# Editing a nanobody against a GYD domain-containing protein

The site on this GYD domain-containing protein, from an Armatimonadota bacterium, posed a mixed chemical problem. Where a helix met neighbouring strands, leucine and tryptophan lay among arginines, small polar groups and exposed backbone. A binder had to cover the nonpolar surface while satisfying the polar atoms around it. All structures and binding outcomes described here were computed, and none was measured.

Target sequence: MPAFVLFTRLPAEAVSDPRGFRATAQRVSAALRQIPGVRWISSYAVLGPHDVVDVFEAPDSETATRVALTLRRLAGVSTETYPAVPWDDFLNLLDQVSEGS

Starting nanobody: QVQLQESGGGLVQAGGSLRLSCAASGSIFWFYPMGWYRQAPGKEREFVATIENDGSTKYADSVKGRFTISRDNAKNTVYLQMNSLKPEDTAVYYCAVKRNEDDTAVEDSLYWGQGTQVTVSS

Predicted complex (target, then binder):
Amino acid sequence: MPAFVLFTRLPAEAVSDPRGFRATAQRVSAALRQIPGVRWISSYAVLGPHDVVDVFEAPDSETATRVALTLRRLAGVSTETYPAVPWDDFLNLLDQVSEGS
Amino acid sequence: QVQLQESGGGLVQAGGSLRLSCAASGSIFWFYPMGWYRQAPGKEREFVATIENDGSTKYADSVKGRFTISRDNAKNTVYLQMNSLKPEDTAVYYCAVKRNEDDTAVEDSLYWGQGTQVTVSS
């Protein structure tokens, strides 16, 4: 199943209201679990120009778009979504391309 | 990548109490509901309890009033407090990551722990 990496920037108010933030995260997770074919893999708070990185699986780009729109609607965040290939799969693809597969 | 580790099982006399713990890893605790299931020898794995991220709970009828599921978000841990234990509660207890809190079927579970044995002597 295709993988996606999603980067999020949190609104400034997110960190000033921890209970409100947790409530929003709960509503987001419930909504995302209702999207057919989505499997959540990991979530990390990160240091850099974004605040969160999530990894999830989805069958296609339309489904990945529904994930991003759900986050924007419910959490008021900005998002960037990238299709991704697991590292081991990338190495196997590299071997296949090099051998004319 | 998700790992669930149960602990707290053991031997207890009927009427006694045990507290099971399940520590979750893999940075997905915020996203999924958690559940407890059990499997007695020769029987199918059956639902015991679920807890949603917001603390909402659901119980099998056979354990209502005796068992309490809870979660500690700071420790990424879910608990099952088992009181008034009966010999029919004897089983291997499994922690599970659920896709949906409303679906108690075994097939809705995404990840399972290794299980912890609970034995209730008469």

Numbering runs sequentially along each chain, without an antibody scheme. Initially, the binder's CDR1 loop lay across target S29, L32, R33 and W40, CDR2 met the helix, and CDR3 reached target R33 and R39. Each variant was compared with its parent, the best design at that point.

## 1. N53D/R99T

N53D/R99T came out far behind in the prediction, with no reliable binding pose. In the parent, CDR2 residue N53 had hydrogen-bonded to target Q26 and S29, and CDR3 residue R99 had made a backbone hydrogen bond to target R33. Aspartate adds charge and removes a donor, while threonine constrains the backbone; either could have mattered.

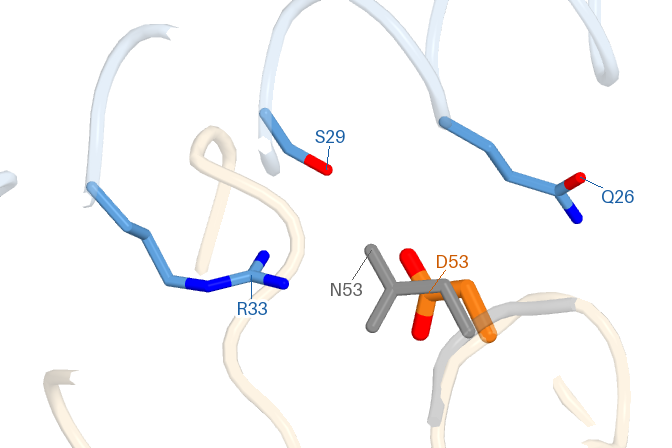
N53D, laid onto the parent's pose near target Q26, S29 and R33, with the old side chain gray, the new one orange and target residues blue. Each close-up shows one of several predicted models, with close polar atoms joined by dashes; only those that persist from model to model count as bonds in the text.

## 2. R99Q/E101L/S109V

The CDR3 variant R99Q/E101L/S109V came out ahead in the prediction and became the parent. Q99 kept the backbone hydrogen bond to target R33 and added a bond to that residue's backbone. L101 gave up the glutamate's salt bridge to target R33, which therefore appeared dispensable. Binder position 109 made no lasting contact before or after, and no single edit could be credited.

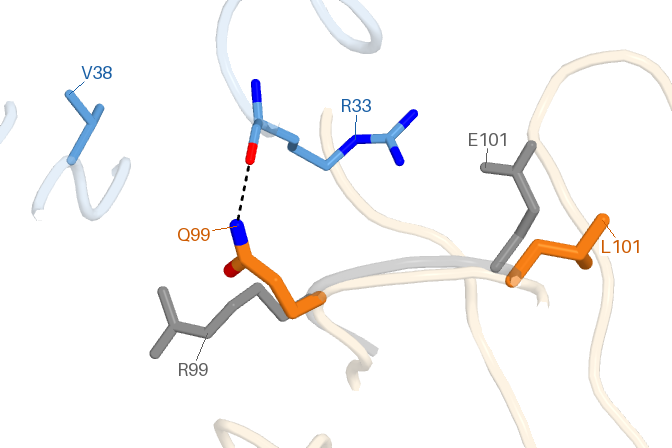
R99Q and L101 from E101L, near target R33 and V38.

## 3. Q99M/Y111D

Q99M/Y111D finished about level in the prediction and was not kept. M99 retained its backbone bond to target R33, with packing replacing the glutamine's additional hydrogen bond. Further along CDR3, D111 replaced the tyrosine's hydrogen bond to target R39 with a salt bridge. These exchanges may have been equivalent or may have offset each other.

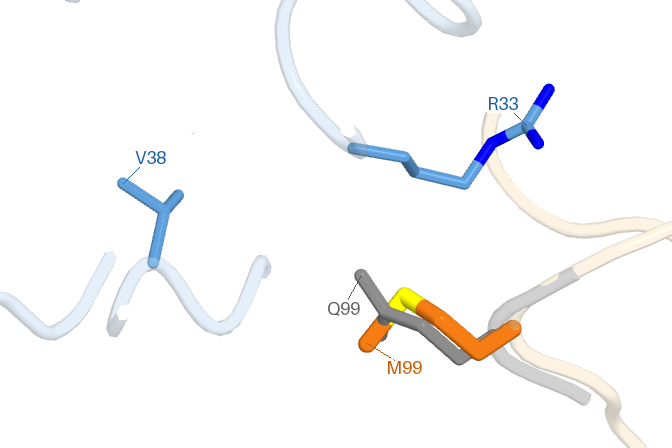
Q99M near target R33 and V38.

## 4. Y32F/N53V

With Y32F/N53V, the design fell far behind in the prediction and could not be placed confidently. CDR1 residue Y32 had packed against target R33 and W40 and hydrogen-bonded to the W40 backbone, a bond that phenylalanine's side chain cannot make. Binder N53 had only grazed target Q26 and S29 in this parent, making the lost hydroxyl a plausible cause.

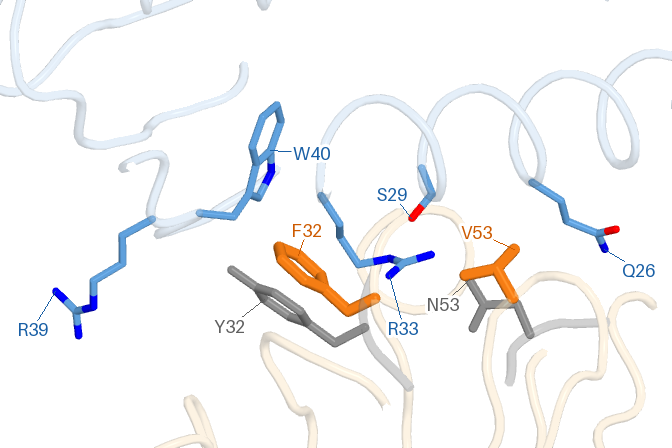
Y32F and N53V with target Q26, S29, R33, R39 and W40.

## 5. W30R/F31H/N100S

W30R/F31H/N100S came out far behind, with no dependable predicted pose. Binder W30 had covered target A25, S29, W40 and S43, and binder F31 had packed against target S29, L32, R33 and W40. Charged or more polar replacements probably suited this patch poorly. Binder N100 had only brushed target Q34.

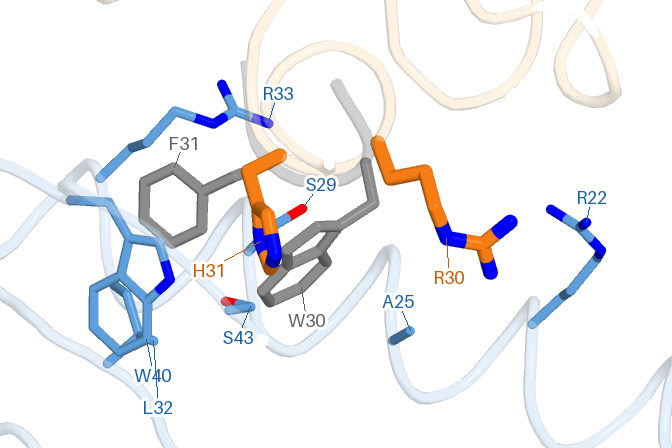
F31H and W30R, laid onto the parent's pose near target S29, L32, R33 and W40.

## 6. P33V/D54L

The prediction put P33V/D54L far behind and left its pose uncertain. Binder P33 had rested against target R33, and binder D54 against target Q26. Losing proline may have loosened the end of CDR1, while leucine placed a nonpolar group by a polar part of the helix.

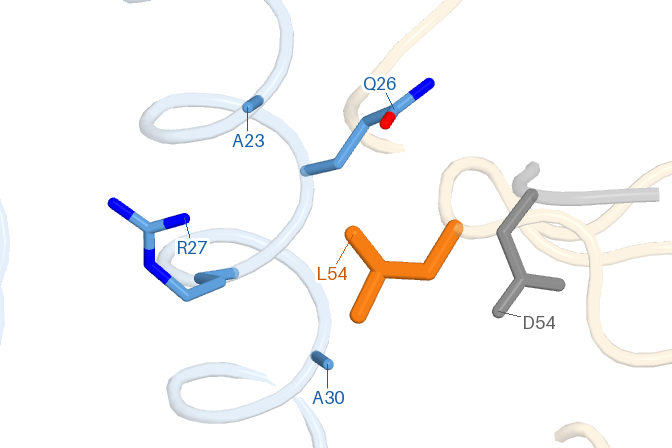
D54L near target A23, Q26, R27 and A30.

## 7. S27K/F31L/Y111W

S27K/F31L/Y111W also came out far behind in the prediction, without a settled pose. Binder S27 had packed against target Y44, where lysine added length and charge. L31 remained hydrophobic but lacked the ring that had met target L32 and W40, and W111 lacked the hydroxyl suited to bonding with target R39.

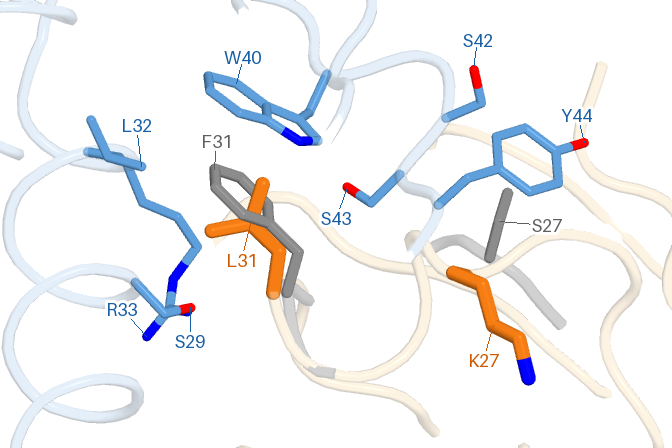
F31L and S27K near target L32, W40, S43 and Y44.

## 8. Q99R/L101Y

Q99R/L101Y drew roughly even in the prediction, so the parent stayed. R99 lost the glutamine's hydrogen bonds and only skimmed target R33 and V38. Y101, like the leucine, made no persistent contact. This suggested that the glutamine's bonds were not essential to the gain in variant 2.

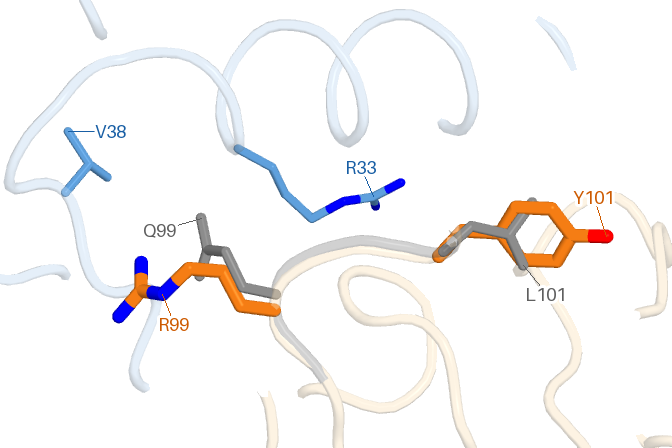
Q99R and L101Y near target R33 and V38.

## 9. F31L/P33G/D54L

F31L/P33G/D54L landed far behind in the prediction, and no trustworthy pose emerged. The edits removed the ring against target L32 and W40, the proline against target R33 and the aspartate against target Q26. Glycine may also have made CDR1 too flexible, but the effects could not be separated.

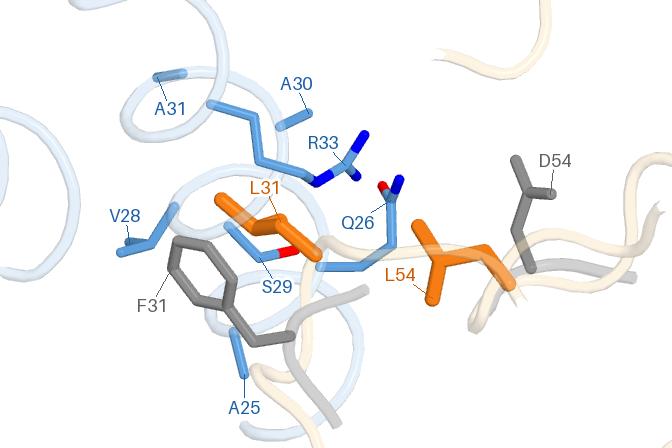
F31L and D54L, laid onto the parent's pose near target Q26, S29 and R33.

## 10. S27G/Y32R/Y111Q

For S27G/Y32R/Y111Q, the prediction was far behind the parent and the placement unreliable. Binder R32 substituted a positive charge for the tyrosine packed against target R33, plausibly causing repulsion. The other edits altered the residues that had met target Y44 and R39.

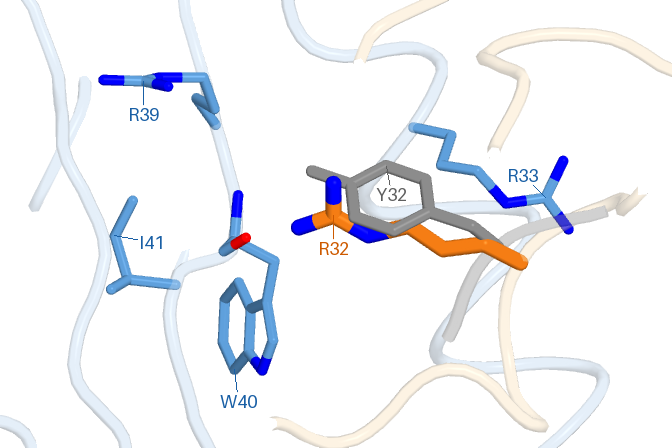
Y32R, laid onto the parent's pose near target R33, R39, W40 and I41.

## 11. K98I/T104I

K98I/T104I came out far ahead in the prediction and became the parent. Neither CDR3 position touched the target consistently, before or after. However, binder N100 gained hydrogen bonds to target R33 and Q34, while binder S27 lost its packing on target Y44. The isoleucines, which are hydrophobic and β-branched, may have organized the loop so that N100 reached the helix. Neither was tested alone.

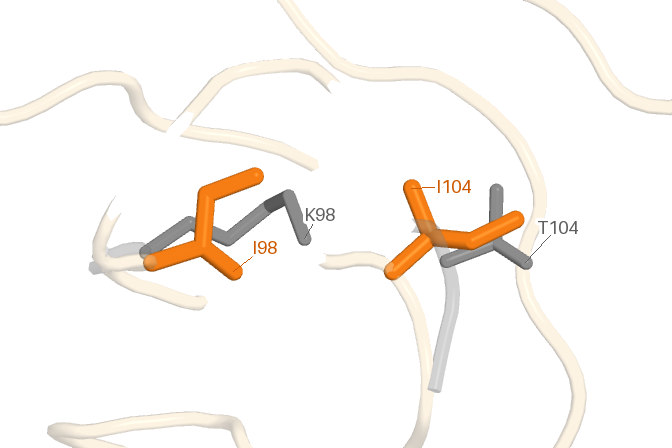
K98I and T104I, with no target residue close enough to be drawn.

## 12. S27K/F31W/L110K

S27K/F31W/L110K dropped far behind in the prediction and had no convincing pose. Binder S27 had hydrogen-bonded to the backbone of target S43, whereas binder L110 had made no stable contact. W31 preserved aromatic character, but its larger ring may not have fitted between target L32 and W40.

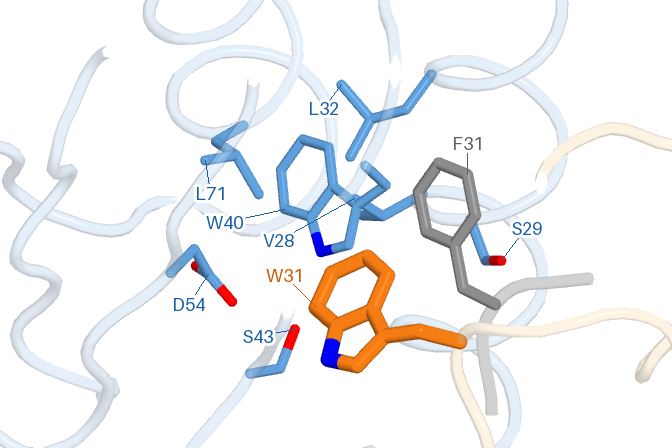
F31W among target S29, L32, W40 and S43.

## 13. G26K/Y111I

G26K/Y111I came out behind in the prediction. K26 lost the glycine's faint contact with target I41 and S42, and neighbouring binder S27 switched to a backbone-to-backbone bond with target S43 and packed on target Y44. I111 lost both the hydrogen bond and the packing with target R39. Given the level result with D111, that arginine seemed to favor an oxygen-bearing partner.

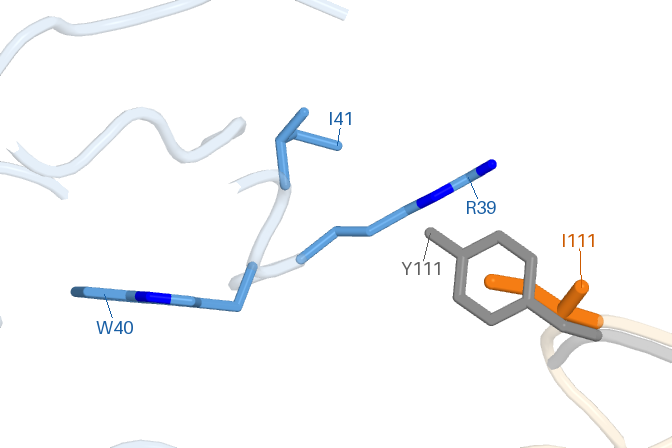
Y111I near target R39, W40 and I41.

## 14. L101P/A105R

The prediction placed L101P/A105R behind the parent. P101 came into marginal contact with target R33, and binder position 105 still made no sustained contact. The contacts did not explain the decline, although proline might have distorted CDR3.

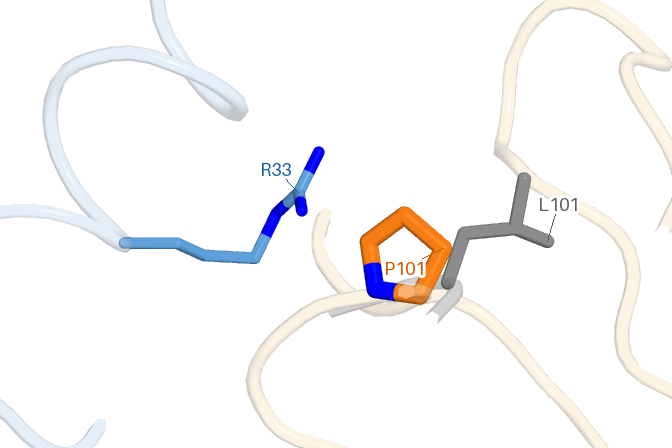
L101P near target R33.

## 15. I28T/N53S/Y111F

I28T/N53S/Y111F finished behind in the prediction. In CDR1, T28 still packed on target W40 but no longer on I41. S53 kept the backbone bond to target Q26 but lost the bond to S29, and F111 only grazed target R39. Binder S27 regained packing on target Y44, which apparently did not offset these losses.

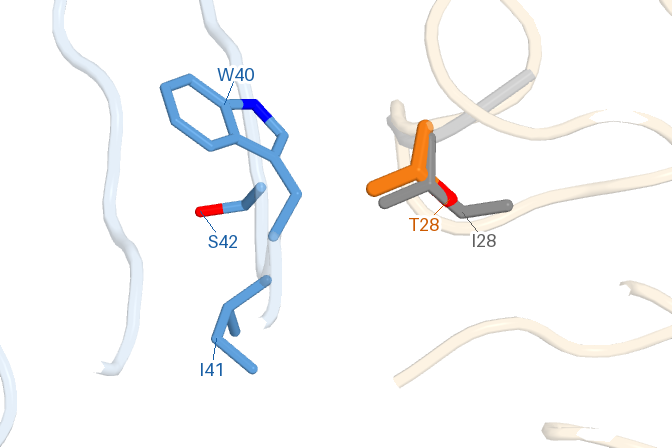
I28T near target W40, I41 and S42.

## 16. F31M/N100F

F31M/N100F came out far behind in the prediction, with its position on the target unresolved. Methionine offered a flexible chain where a flat ring had met target L32 and W40. F100 lacked the amide suited to hydrogen bonding with target R33 and Q34, so either edit could have been responsible.

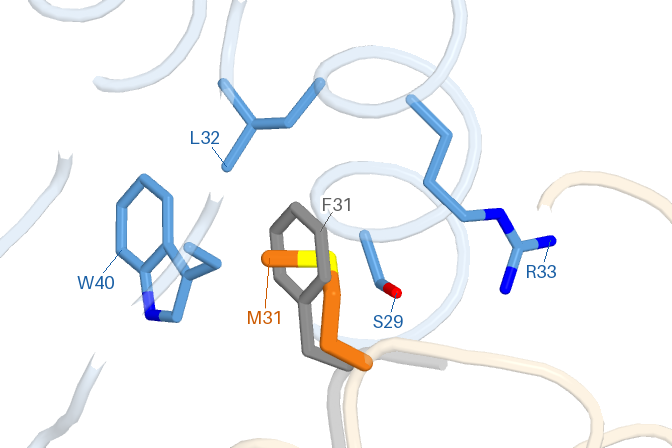
F31M among target S29, L32, R33 and W40.

## 17. S27K/Y32F

With S27K/Y32F, the design ended far behind in the prediction and lacked a credible pose. Both edits removed a hydroxyl from a residue that had bonded to target backbone, at S43 and W40 respectively. Small polar anchors along this strand may have helped align CDR1.

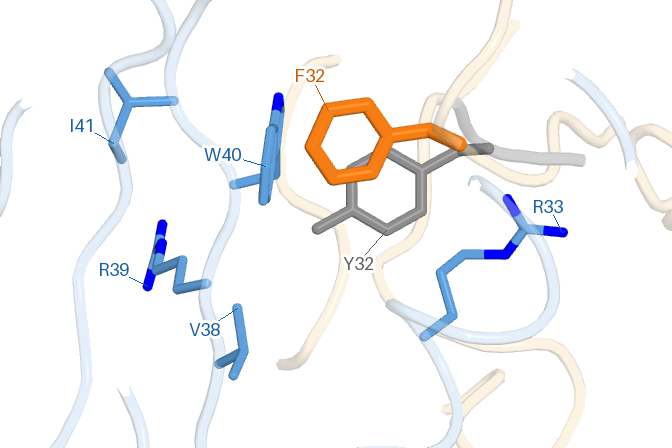
Y32F near target R33, R39, W40 and I41.

## 18. W30Q/F31Y

W30Q/F31Y fell far behind in the prediction, again without a reliable pose. Q30 gave up the broad ring that had covered target A25 and W40 and hydrogen-bonded to S43. Y31 added a hydroxyl that may have been difficult to accommodate beside target L32.

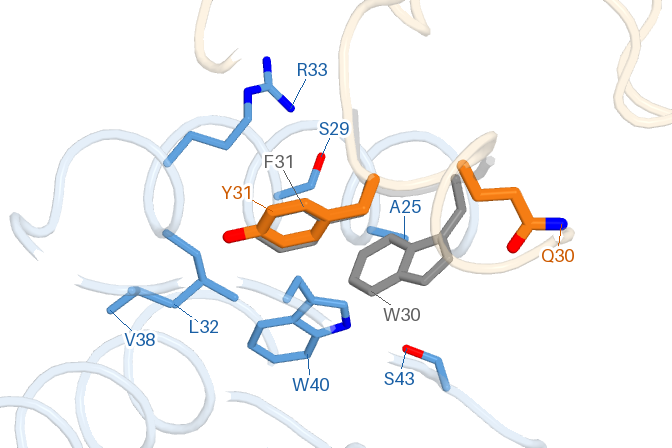
F31Y and W30Q near target A25, L32, W40 and S43.

## The best design and the site's preferences

Variant 11 was the best design, carrying K98I/R99Q/E101L/T104I/S109V. It came out far ahead of the starting nanobody in the prediction, with a confidently modelled interface.

Final sequence: QVQLQESGGGLVQAGGSLRLSCAASGSIFWFYPMGWYRQAPGKEREFVATIENDGSTKYADSVKGRFTISRDNAKNTVYLQMNSLKPEDTAVYYCAVIQNLDDIAVEDVLYWGQGTQVTVSS

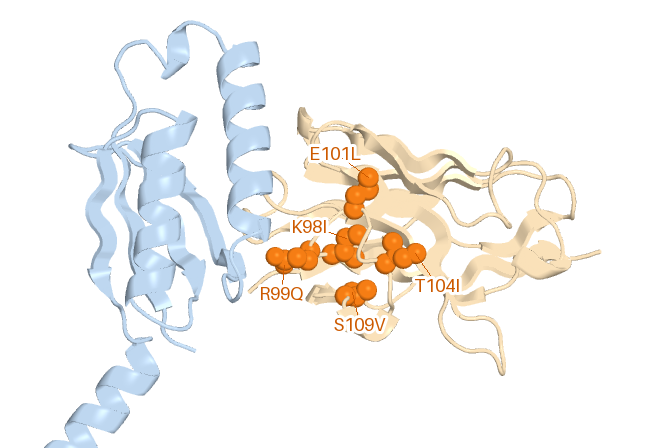
The final complex, with the target pale blue, the binder pale orange and side chains that differ from the start as orange spheres.

The predictions favored an intact CDR1: aromatic W30, F31 and Y32 over the target's S29, L32, R33 and W40 patch, flanked by small polar S27, hydrophobic I28 and rigid P33. Every variant that changed binder position 27 or any of positions 30 to 33 lost its reliable pose, even with conservative replacements, although each carried more than one edit.

Around this core, the predictions favored polar binder residues: acidic E52 against target R33, N53 against target Q26 and S29, N100 against target R33 and Q34, and a hydrogen-bond acceptor at 111 against target R39. Binder position 99 was more tolerant, and both gains included hydrophobic edits at CDR3 positions with no lasting target contact. The changes to avoid, according to these predictions, were resizing or charging the aromatic core, removing its hydroxyl anchors and replacing the surrounding polar partners with nonpolar side chains.